Recognition of a LuxR family regulator by a nanobody

The target, a LuxR family transcriptional regulator from unclassified Gemmatimonadota, or possibly one domain of it, has the sequence: MDRKAAIRQYKETPRTMGVAVLRNARNGKAFVFAGRDISSLINRNQAQLRLKGHSNRVLQEEWNTMGQECFTFEVVDTLTPPADAPAYDPTEDLKALEALWMEKLAPYEPAGYHRPPRIRG

The starting binder is the nanobody: QVQLQESGGGLVQAGGSLRLSCAASGSTISDKRVGWYRQAPGKQREFVAISNRYGEAYAGSVKGRFTISRDNAKNTVYLQMNSLEPEDTAVYYCNVAYKYDQYWGQGTQVTVSA

Predicted complex (target, then binder):
């Protein structure tokens, strides 16, 4: 009897560099994060929150008490390396992009989940 | 169909200034992220400056010397480069991005002589 393994036509999910925002719909607080694989980073944040191991203590407490249904993740910006420069180090670029979103959203305590900067500038 | 055309490059002495322009066609830039990148021969392309409707950010090596700006009515992005140094010698590329779409120009050469 032939067994045909399901031919899984998984398109390799494109790795997308970018910035995402987690929002608490109940109070409007936001958590901004950026990475070289933003989909994987979203999944990691969700897993950490579900397992009660997220490093942001206030976010974790609100996730636990208000429920995950109050939270949404959205990719808000992306970076695509130029095709003619594939050995591109996006470190400064991603930091700059994240900084633009931090400035736009101002997601600092008590209005957001980020601690305010200790020194301005 | 978005096309970007850089201009304003050239030869300049150290300490001098140049203003690069990037004219966009095929789409408006007012709601998009714009940026400048540069690539010296034999080196990786590096970030110089980005701007969106809310703010600007710069690479550490150019902060305080370079200014990104835009004129939405002319659909044009600018890079004002002051206090130029020989290390700024590169081809400068304009970039426009929106969500998952990104567009690049063909580049303009900037050469800074000692």
């Amino acid at each position: 009897m032939d067994r045909k393994a399901a031919i899984r036509q998984y398109k390799e999910t494109p790795r997308t560099m970018g910035v995402a925002v987690l929002r608490n719909a109940r109070n409007g607080k936001a958590f901004v994060f950026a990475g070289r694989d933003i989909s994987s980073l979203i999944n990691r944040n969700q897993a950490q929150l579900r397992l009660k191991g997220h490093s942001n203590r206030v976010l974790q407490e609100e996730w636990n008490t208000m429920g995950q249904e109050c939270f949404t993740f959205e990719v808000v910006d992306t970076l695509t390396p130029p095709a003619d420069a594939p050995a591109y180090d996006p470190t400064e670029d991603l930091k700059a992009l994240e900084a633009l979103w931090m400035e736009k959203l101002a997601p600092y305590e008590p209005a957001g989940y980020h601690r305010p900067p200790r020194i301005r500038g | 169909q978005v096309q970007l055309q850089e201009s304003g490059g050239g030869l300049v002495q150290a300490g001098g200034s140049l203003r690069l322009s990037c004219a966009a066609s095929g789409s408006t830039i007012s709601d998009k992220r714009v940026g400048w990148y540069r690539q010296a021969p034999g080196k990786q392309r590096e970030f110089v400056a980005i701007s969106n409707r809310y703010g600007e950010a710069y690479a550490g090596s150019v902060k305080g010397r370079f200014t990104i700006s835009r004129d939405n009515a002319k659909n044009t992005v600018y890079l004002q480069m002051n206090s130029l140094e020989p290390e700024d010698t590169a081809v400068y590329y304009c970039n426009v991005a929106y969500k998952y779409d990104q567009y690049w120009g063909q580049g303009t050469q900037v050469t800074v002589s000692a």

Numbering is sequential along each chain and follows no antibody scheme. Nothing here has been measured: the structures and all effects on binding are model predictions.

The site on the target comprises a strand from Val75 to Leu79, the loop that follows, and a helical face from Glu92 to Lys104. The binder meets the strand with Arg33 of CDR1 and with Lys99, Tyr100 and Gln102 of CDR3, while Ile50, Tyr54 and Ala57 of CDR2 lie against the helix. Its framework also takes part, placing Tyr37 and Phe47 on the helix and Gln44, Arg45 and Trp104 on the loop. Each design is made from, and compared with, the best so far, called the reference.

The first substitution, Q102E in CDR3, is predicted to weaken binding greatly. The binder's Gln102 hydrogen bonds to the backbone of target Thr78 and rests on Leu79 and Thr80, whereas the glutamate variant has no reliable placement. Glutamate keeps the shape but cannot donate a hydrogen bond, and its charge may be unwelcome near target Asp77.

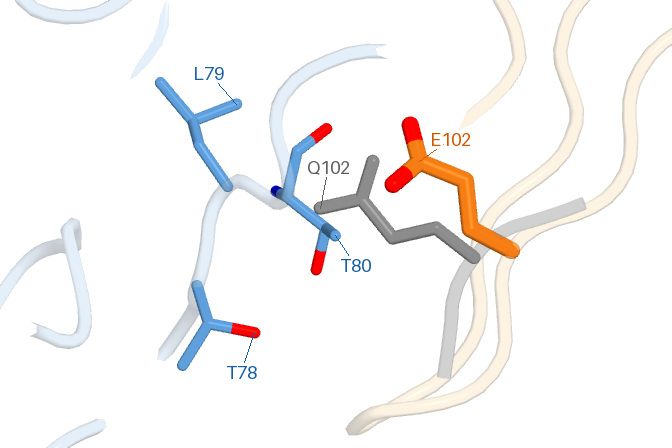
Q102E beside target Thr78, Leu79 and Thr80, with the old side chain in gray, the new one in orange and target residues in blue. Each close-up shows one of several predicted models, with close polar atoms joined by dashes; the text goes by what most predictions agree on, which may be fewer bonds.

A design combining R33F, E56N and Y100L comes out far behind in the prediction, with no dependable bound structure. In the reference, Arg33 forms a salt bridge with target Asp77, Glu56 only grazes target Leu100, and Tyr100 lies on target Thr16 and Thr78. Losing the salt bridge is a plausible cause, but the three effects cannot be separated.

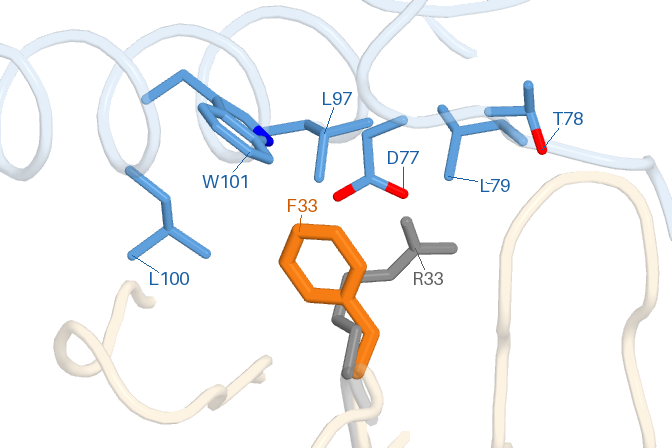
R33F, laid onto the reference pose, near target Asp77, Thr78 and Leu97.

With R33N alone, predicted affinity falls steeply. Besides pairing with target Asp77, the arginine hydrogen bonds to the Thr78 backbone and touches Leu97, so it spans strand and helix. Asparagine, neutral and much shorter, probably cannot do the same, and the modelled complex becomes uncertain.

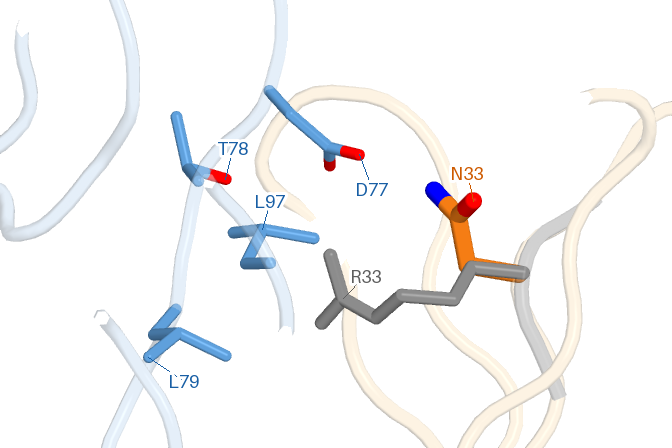
R33N, laid onto the reference pose, with target Asp77, Thr78, Leu79 and Leu97.

Q102L is predicted to be very harmful. Leucine might cover target Leu79 and Thr80 as glutamine does, but its side chain offers Thr78 no hydrogen bond, and no convincing complex emerges. Since leucine is uncharged, charge repulsion is unlikely to be the only hazard at this position.

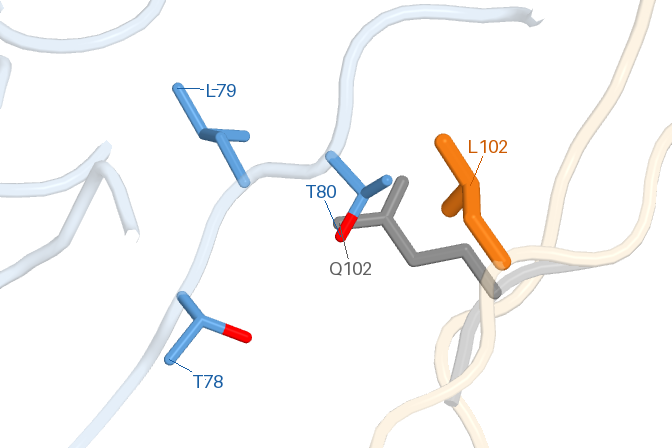
Q102L, laid onto the reference pose, beside target Thr78, Leu79 and Thr80.

Q102H is predicted to strengthen binding. Histidine preserves the bond to the backbone of target Thr78 and the packing against Leu79 and Thr80, and adds hydrogen bonds to the side chains of both threonines. Its ring nitrogens can serve as donor and acceptor, which may suit these hydroxyl groups. Elsewhere, binder Arg33 settles against target Asp77, and binder Lys99 gains a salt bridge with target Glu74. This design becomes the reference.

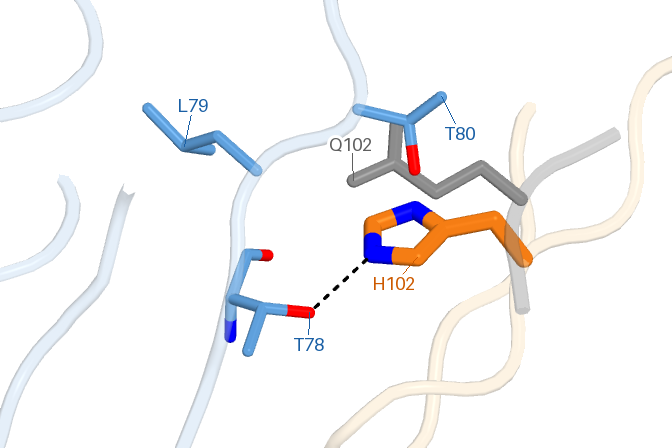
Q102H beside target Thr78, Leu79 and Thr80.

When R33K, S51K and N52S are made together, predicted affinity falls sharply and the binder's position becomes unclear. In the reference, its Asn52 rests on target Leu100, which its Ser51 scarcely reaches. Lysine at 33 keeps the charge that pairs with target Asp77 but lacks arginine's broad hydrogen-bonding head. That may matter, though either CDR2 substitution could also be responsible.

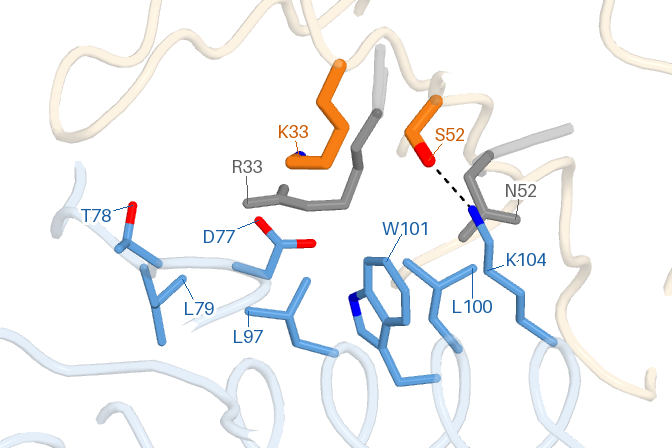
R33K and N52S with target Asp77, Thr78, Leu97 and Leu100.

I50L, in CDR2, comes out behind in the prediction. The binder's Ile50 contacts Ala96, Leu97 and Leu100 on the target helix, while leucine reaches only Leu97. The two side chains are equal in size and similarly hydrophobic, so the difference probably lies in their shape. Isoleucine stays.

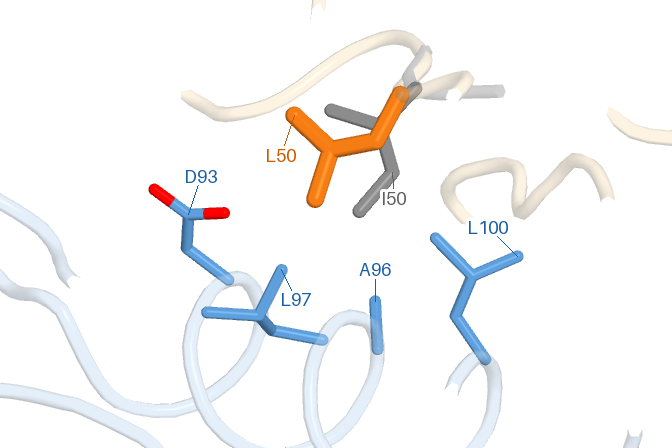
I50L against target Asp93, Ala96, Leu97 and Leu100.

The set I50F, Y54R and G55R is predicted to weaken binding severely. It enlarges the residue facing target Ala96, Leu97 and Leu100, removes the ring lying on target Lys104, and puts a long side chain where glycine skims Leu100 and Glu103. Crowding against the helix is possible, but there is no trustworthy structure to confirm it.

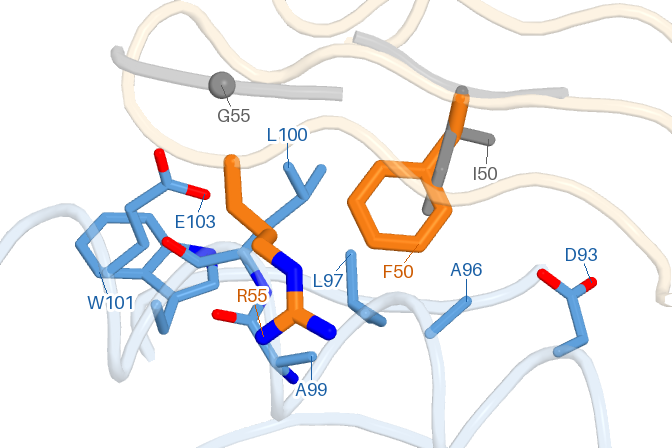
I50F and G55R, laid onto the reference pose, with target Ala96, Leu97, Leu100 and Glu103.

Together, R33N, N52A and A59S are predicted to be very harmful, leaving no well-defined complex. The binder gives up the arginine paired with target Asp77 and the asparagine on target Leu100, while its Ala59 hardly meets target Glu92 to begin with. R33N is damaging by itself in the starting design and may be explanation enough.

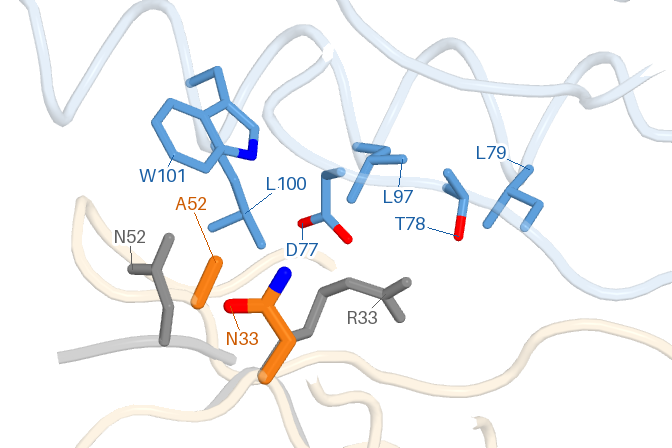
R33N and N52A, laid onto the reference pose, with target Asp77, Thr78, Leu97 and Leu100.

With Y54W in CDR2, predicted affinity rises. Tyrosine lies only on target Lys104, whereas tryptophan also covers Leu100 and Trp101 and hydrogen bonds to the Leu100 backbone. The larger ring, with its NH donor, appears well matched to this end of the helix. The gain comes despite losses elsewhere, including the packing of binder Arg33 on target Asp77 and the salt bridge from binder Lys99 to target Glu74. The reference now carries Q102H and Y54W.

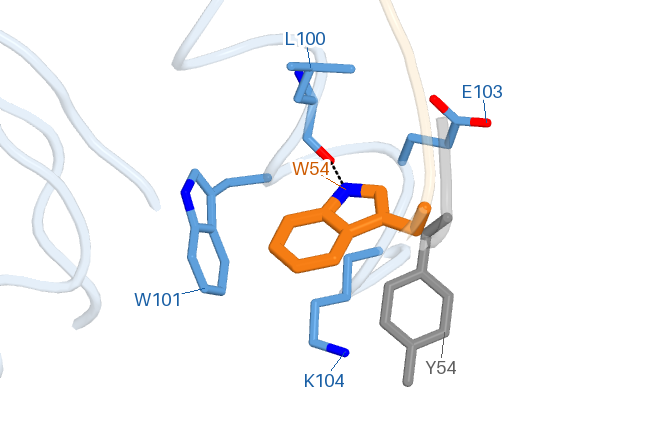
Y54W with target Leu100, Trp101, Glu103 and Lys104.

The design with I50F, N52F and H102L comes out far behind in the prediction and cannot be placed reliably. Two bulky rings replace smaller residues near target Leu100, and leucine removes the group that hydrogen bonds to target Thr78 and Thr80. The result agrees with Q102L, although the phenylalanines may contribute.

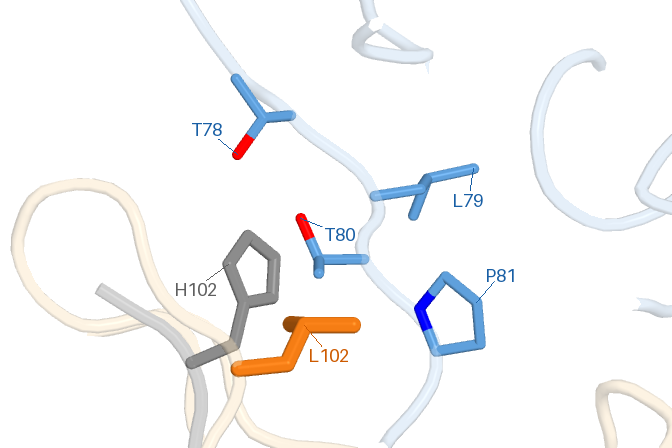
H102L, laid onto the reference pose, beside target Thr78, Leu79, Thr80 and Pro81.

Combining W54H, E56S and H102P is predicted to weaken binding greatly, and the docking becomes uncertain. Histidine offers less surface than tryptophan to target Leu100, Trp101 and Lys104, and proline cannot reproduce the bonds to target Thr78 and Thr80. Both seem likelier causes than the loss of binder Glu56, which only brushes the helix.

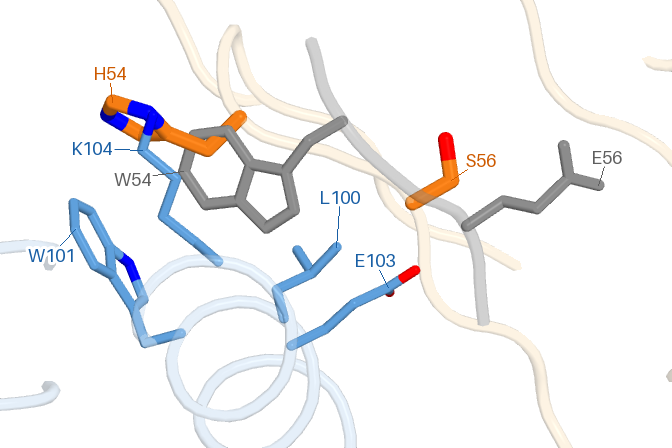
W54H and E56S with target Leu100, Trp101, Glu103 and Lys104.

I50V is predicted to be harmless, coming out about level with the reference, which is retained. Valine keeps target Leu97 but loses Ala96 and Leu100, while binder Arg33 regains its packing on target Asp77. Leucine loses the same contacts and fares worse, so those contacts do not explain the difference. The branch at the beta carbon, which valine shares with isoleucine, may be what counts.

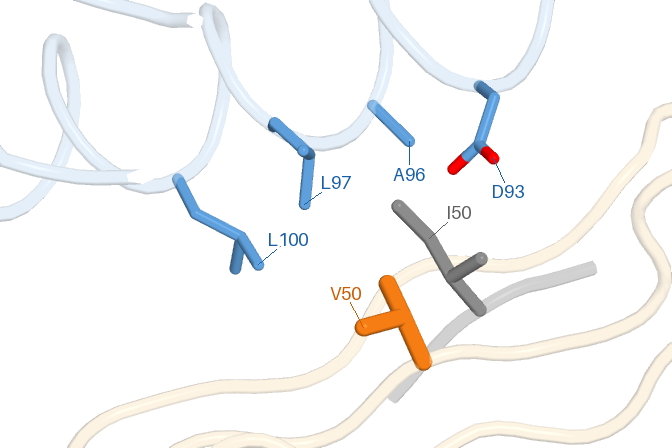
I50V against target Asp93, Ala96, Leu97 and Leu100.

With R33T, E56P and K99R, predicted affinity falls a long way and no credible complex remains. Threonine cannot replace the salt bridge to target Asp77, and proline may distort CDR2 even though Glu56 makes little contact. The binder's Lys99 bonds to target Thr78 through its backbone, which arginine could in principle do equally well.

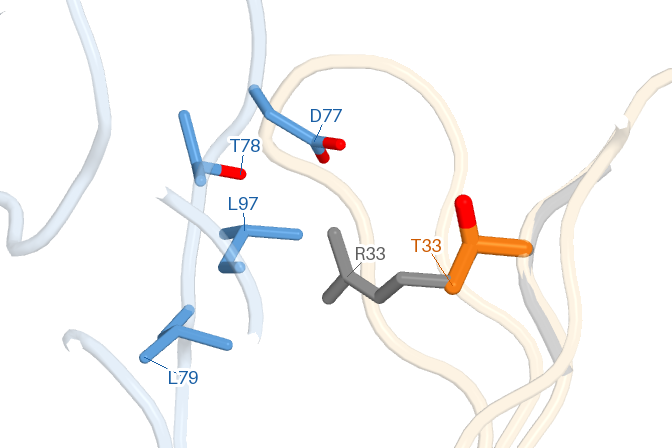
R33T, laid onto the reference pose, with target Asp77, Thr78, Leu79 and Leu97.

R33H, I50N and W54V are jointly predicted to be very harmful, and the binding mode is unresolved. They remove the arginine partner of target Asp77, set a polar amide against hydrophobic Ala96, Leu97 and Leu100, and shrink the cover over Trp101 and Lys104. Any of these could account for the loss.

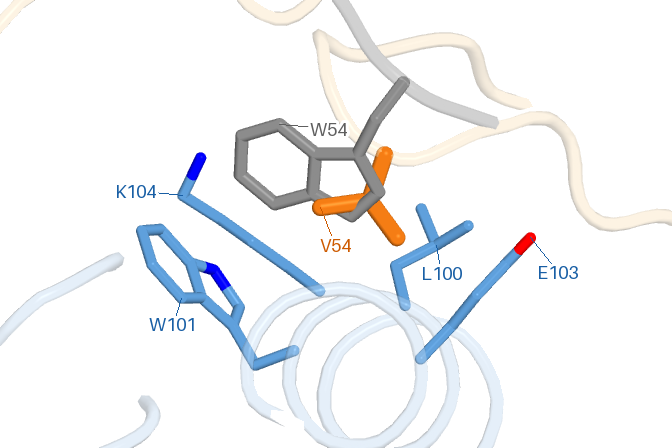
W54V, laid onto the reference pose, with target Leu100, Trp101, Glu103 and Lys104.

K99R alone leaves predicted affinity essentially unchanged and is not carried forward. Lysine and arginine make the same hydrogen bond from their backbone to target Thr78. This suggests that the earlier loss with R33T, E56P and K99R stems from one or both of the other substitutions.

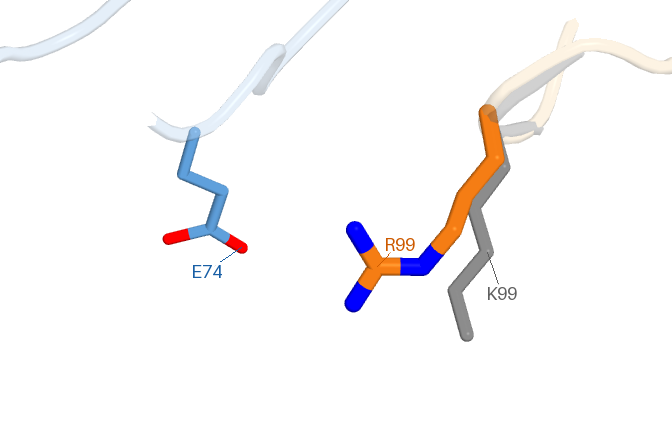
K99R with target Glu74.

W54M is predicted to weaken binding markedly. Methionine still touches target Lys104 but gives up the packing on Leu100 and Trp101 and the hydrogen bond to the Leu100 backbone. A restored salt bridge between binder Lys99 and target Glu74 does not compensate. Hydrophobicity alone seems insufficient here, and a broad, rigid ring is probably preferred.

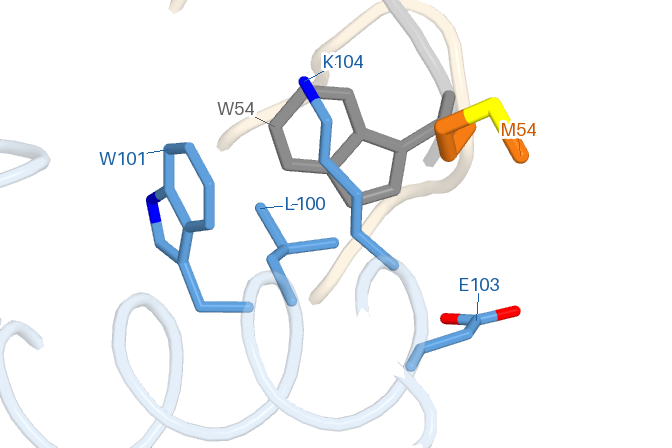
W54M with target Leu100, Trp101, Glu103 and Lys104.

A design bearing W54Y, Y58A and H102E comes out far behind in the prediction, without a reliable fit to the target. It returns position 54 to the smaller ring and puts glutamate beside target Thr78 and Thr80, both less favorable in earlier comparisons. The binder's Tyr58 has no steady contact with the target, and the effect of removing it is unknown.

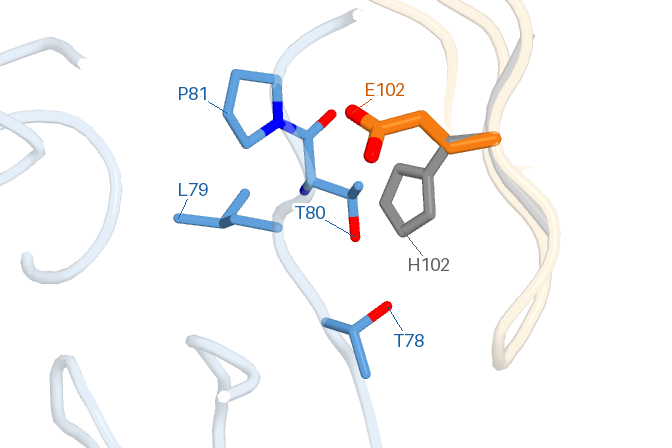
H102E, laid onto the reference pose, beside target Thr78, Leu79, Thr80 and Pro81.

A design bearing I50V, G55A and K99L comes out ahead in the prediction and becomes the reference. Alanine at 55 rests on target Leu100 and Glu103, which glycine hardly reaches. Leucine at 99 keeps the backbone bond to target Thr78 and adds contact with Val76. Valine at 50 now touches only target Leu100, while binder Asn52 and Arg33 gain packing on target Leu100 and Asp77, respectively. As I50V alone is neutral, the added nonpolar contact at 55 and 99 is the likelier source of the gain, but neither substitution is tested separately.

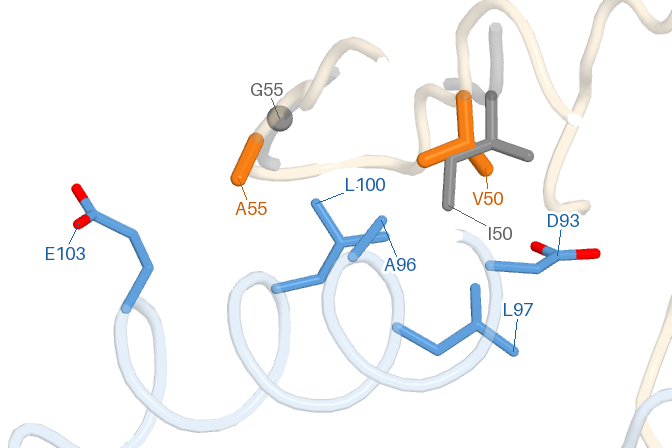
I50V and G55A with target Ala96, Leu97, Leu100 and Glu103.

The best design overall carries I50V, Y54W, G55A, K99L and Q102H. It comes out far ahead of the starting nanobody in the prediction, and its interface is modelled with confidence.

Its sequence is: QVQLQESGGGLVQAGGSLRLSCAASGSTISDKRVGWYRQAPGKQREFVAVSNRWAEAYAGSVKGRFTISRDNAKNTVYLQMNSLEPEDTAVYYCNVAYLYDHYWGQGTQVTVSA

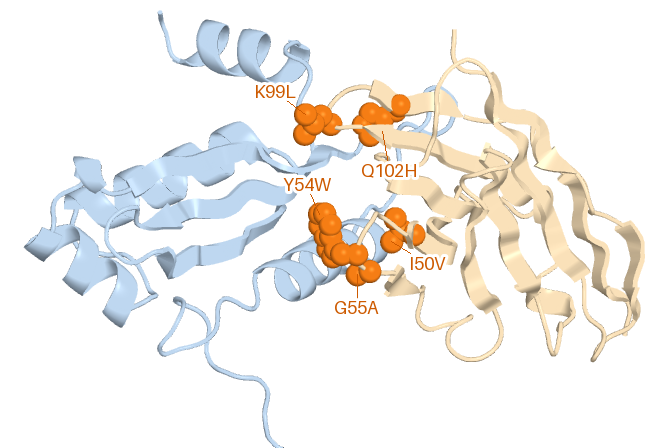
The whole final complex, with the target in pale blue, the binder in pale orange and the side chains that differ from the start as orange spheres.

The predictions favor a binder that meets this target's strand mainly with polar groups and its helix with closely fitted nonpolar ones. At the strand, they favor arginine at binder position 33, paired with target Asp77 and bonded to the Thr78 backbone, and histidine at 102, bonded to target Thr78 and Thr80. At the helix, they favor tryptophan at 54, spread over target Leu100, Trp101 and Lys104, and isoleucine or valine at 50. Alanine at 55 and leucine at 99 are supported only as a set with valine at 50. The framework contacts, including Tyr37 with target Asp93, Phe47 on the helix and Arg45 with target Asp84, persist in the best design but are never varied.

The predictions argue against replacing the binder's Arg33, since every design lacking it falls far behind, although only asparagine is tried alone. They also disfavor glutamate or leucine at 102, methionine at 54 and leucine at 50. Phenylalanine or asparagine at 50 appears only in combinations that fare badly, so these are best treated with caution.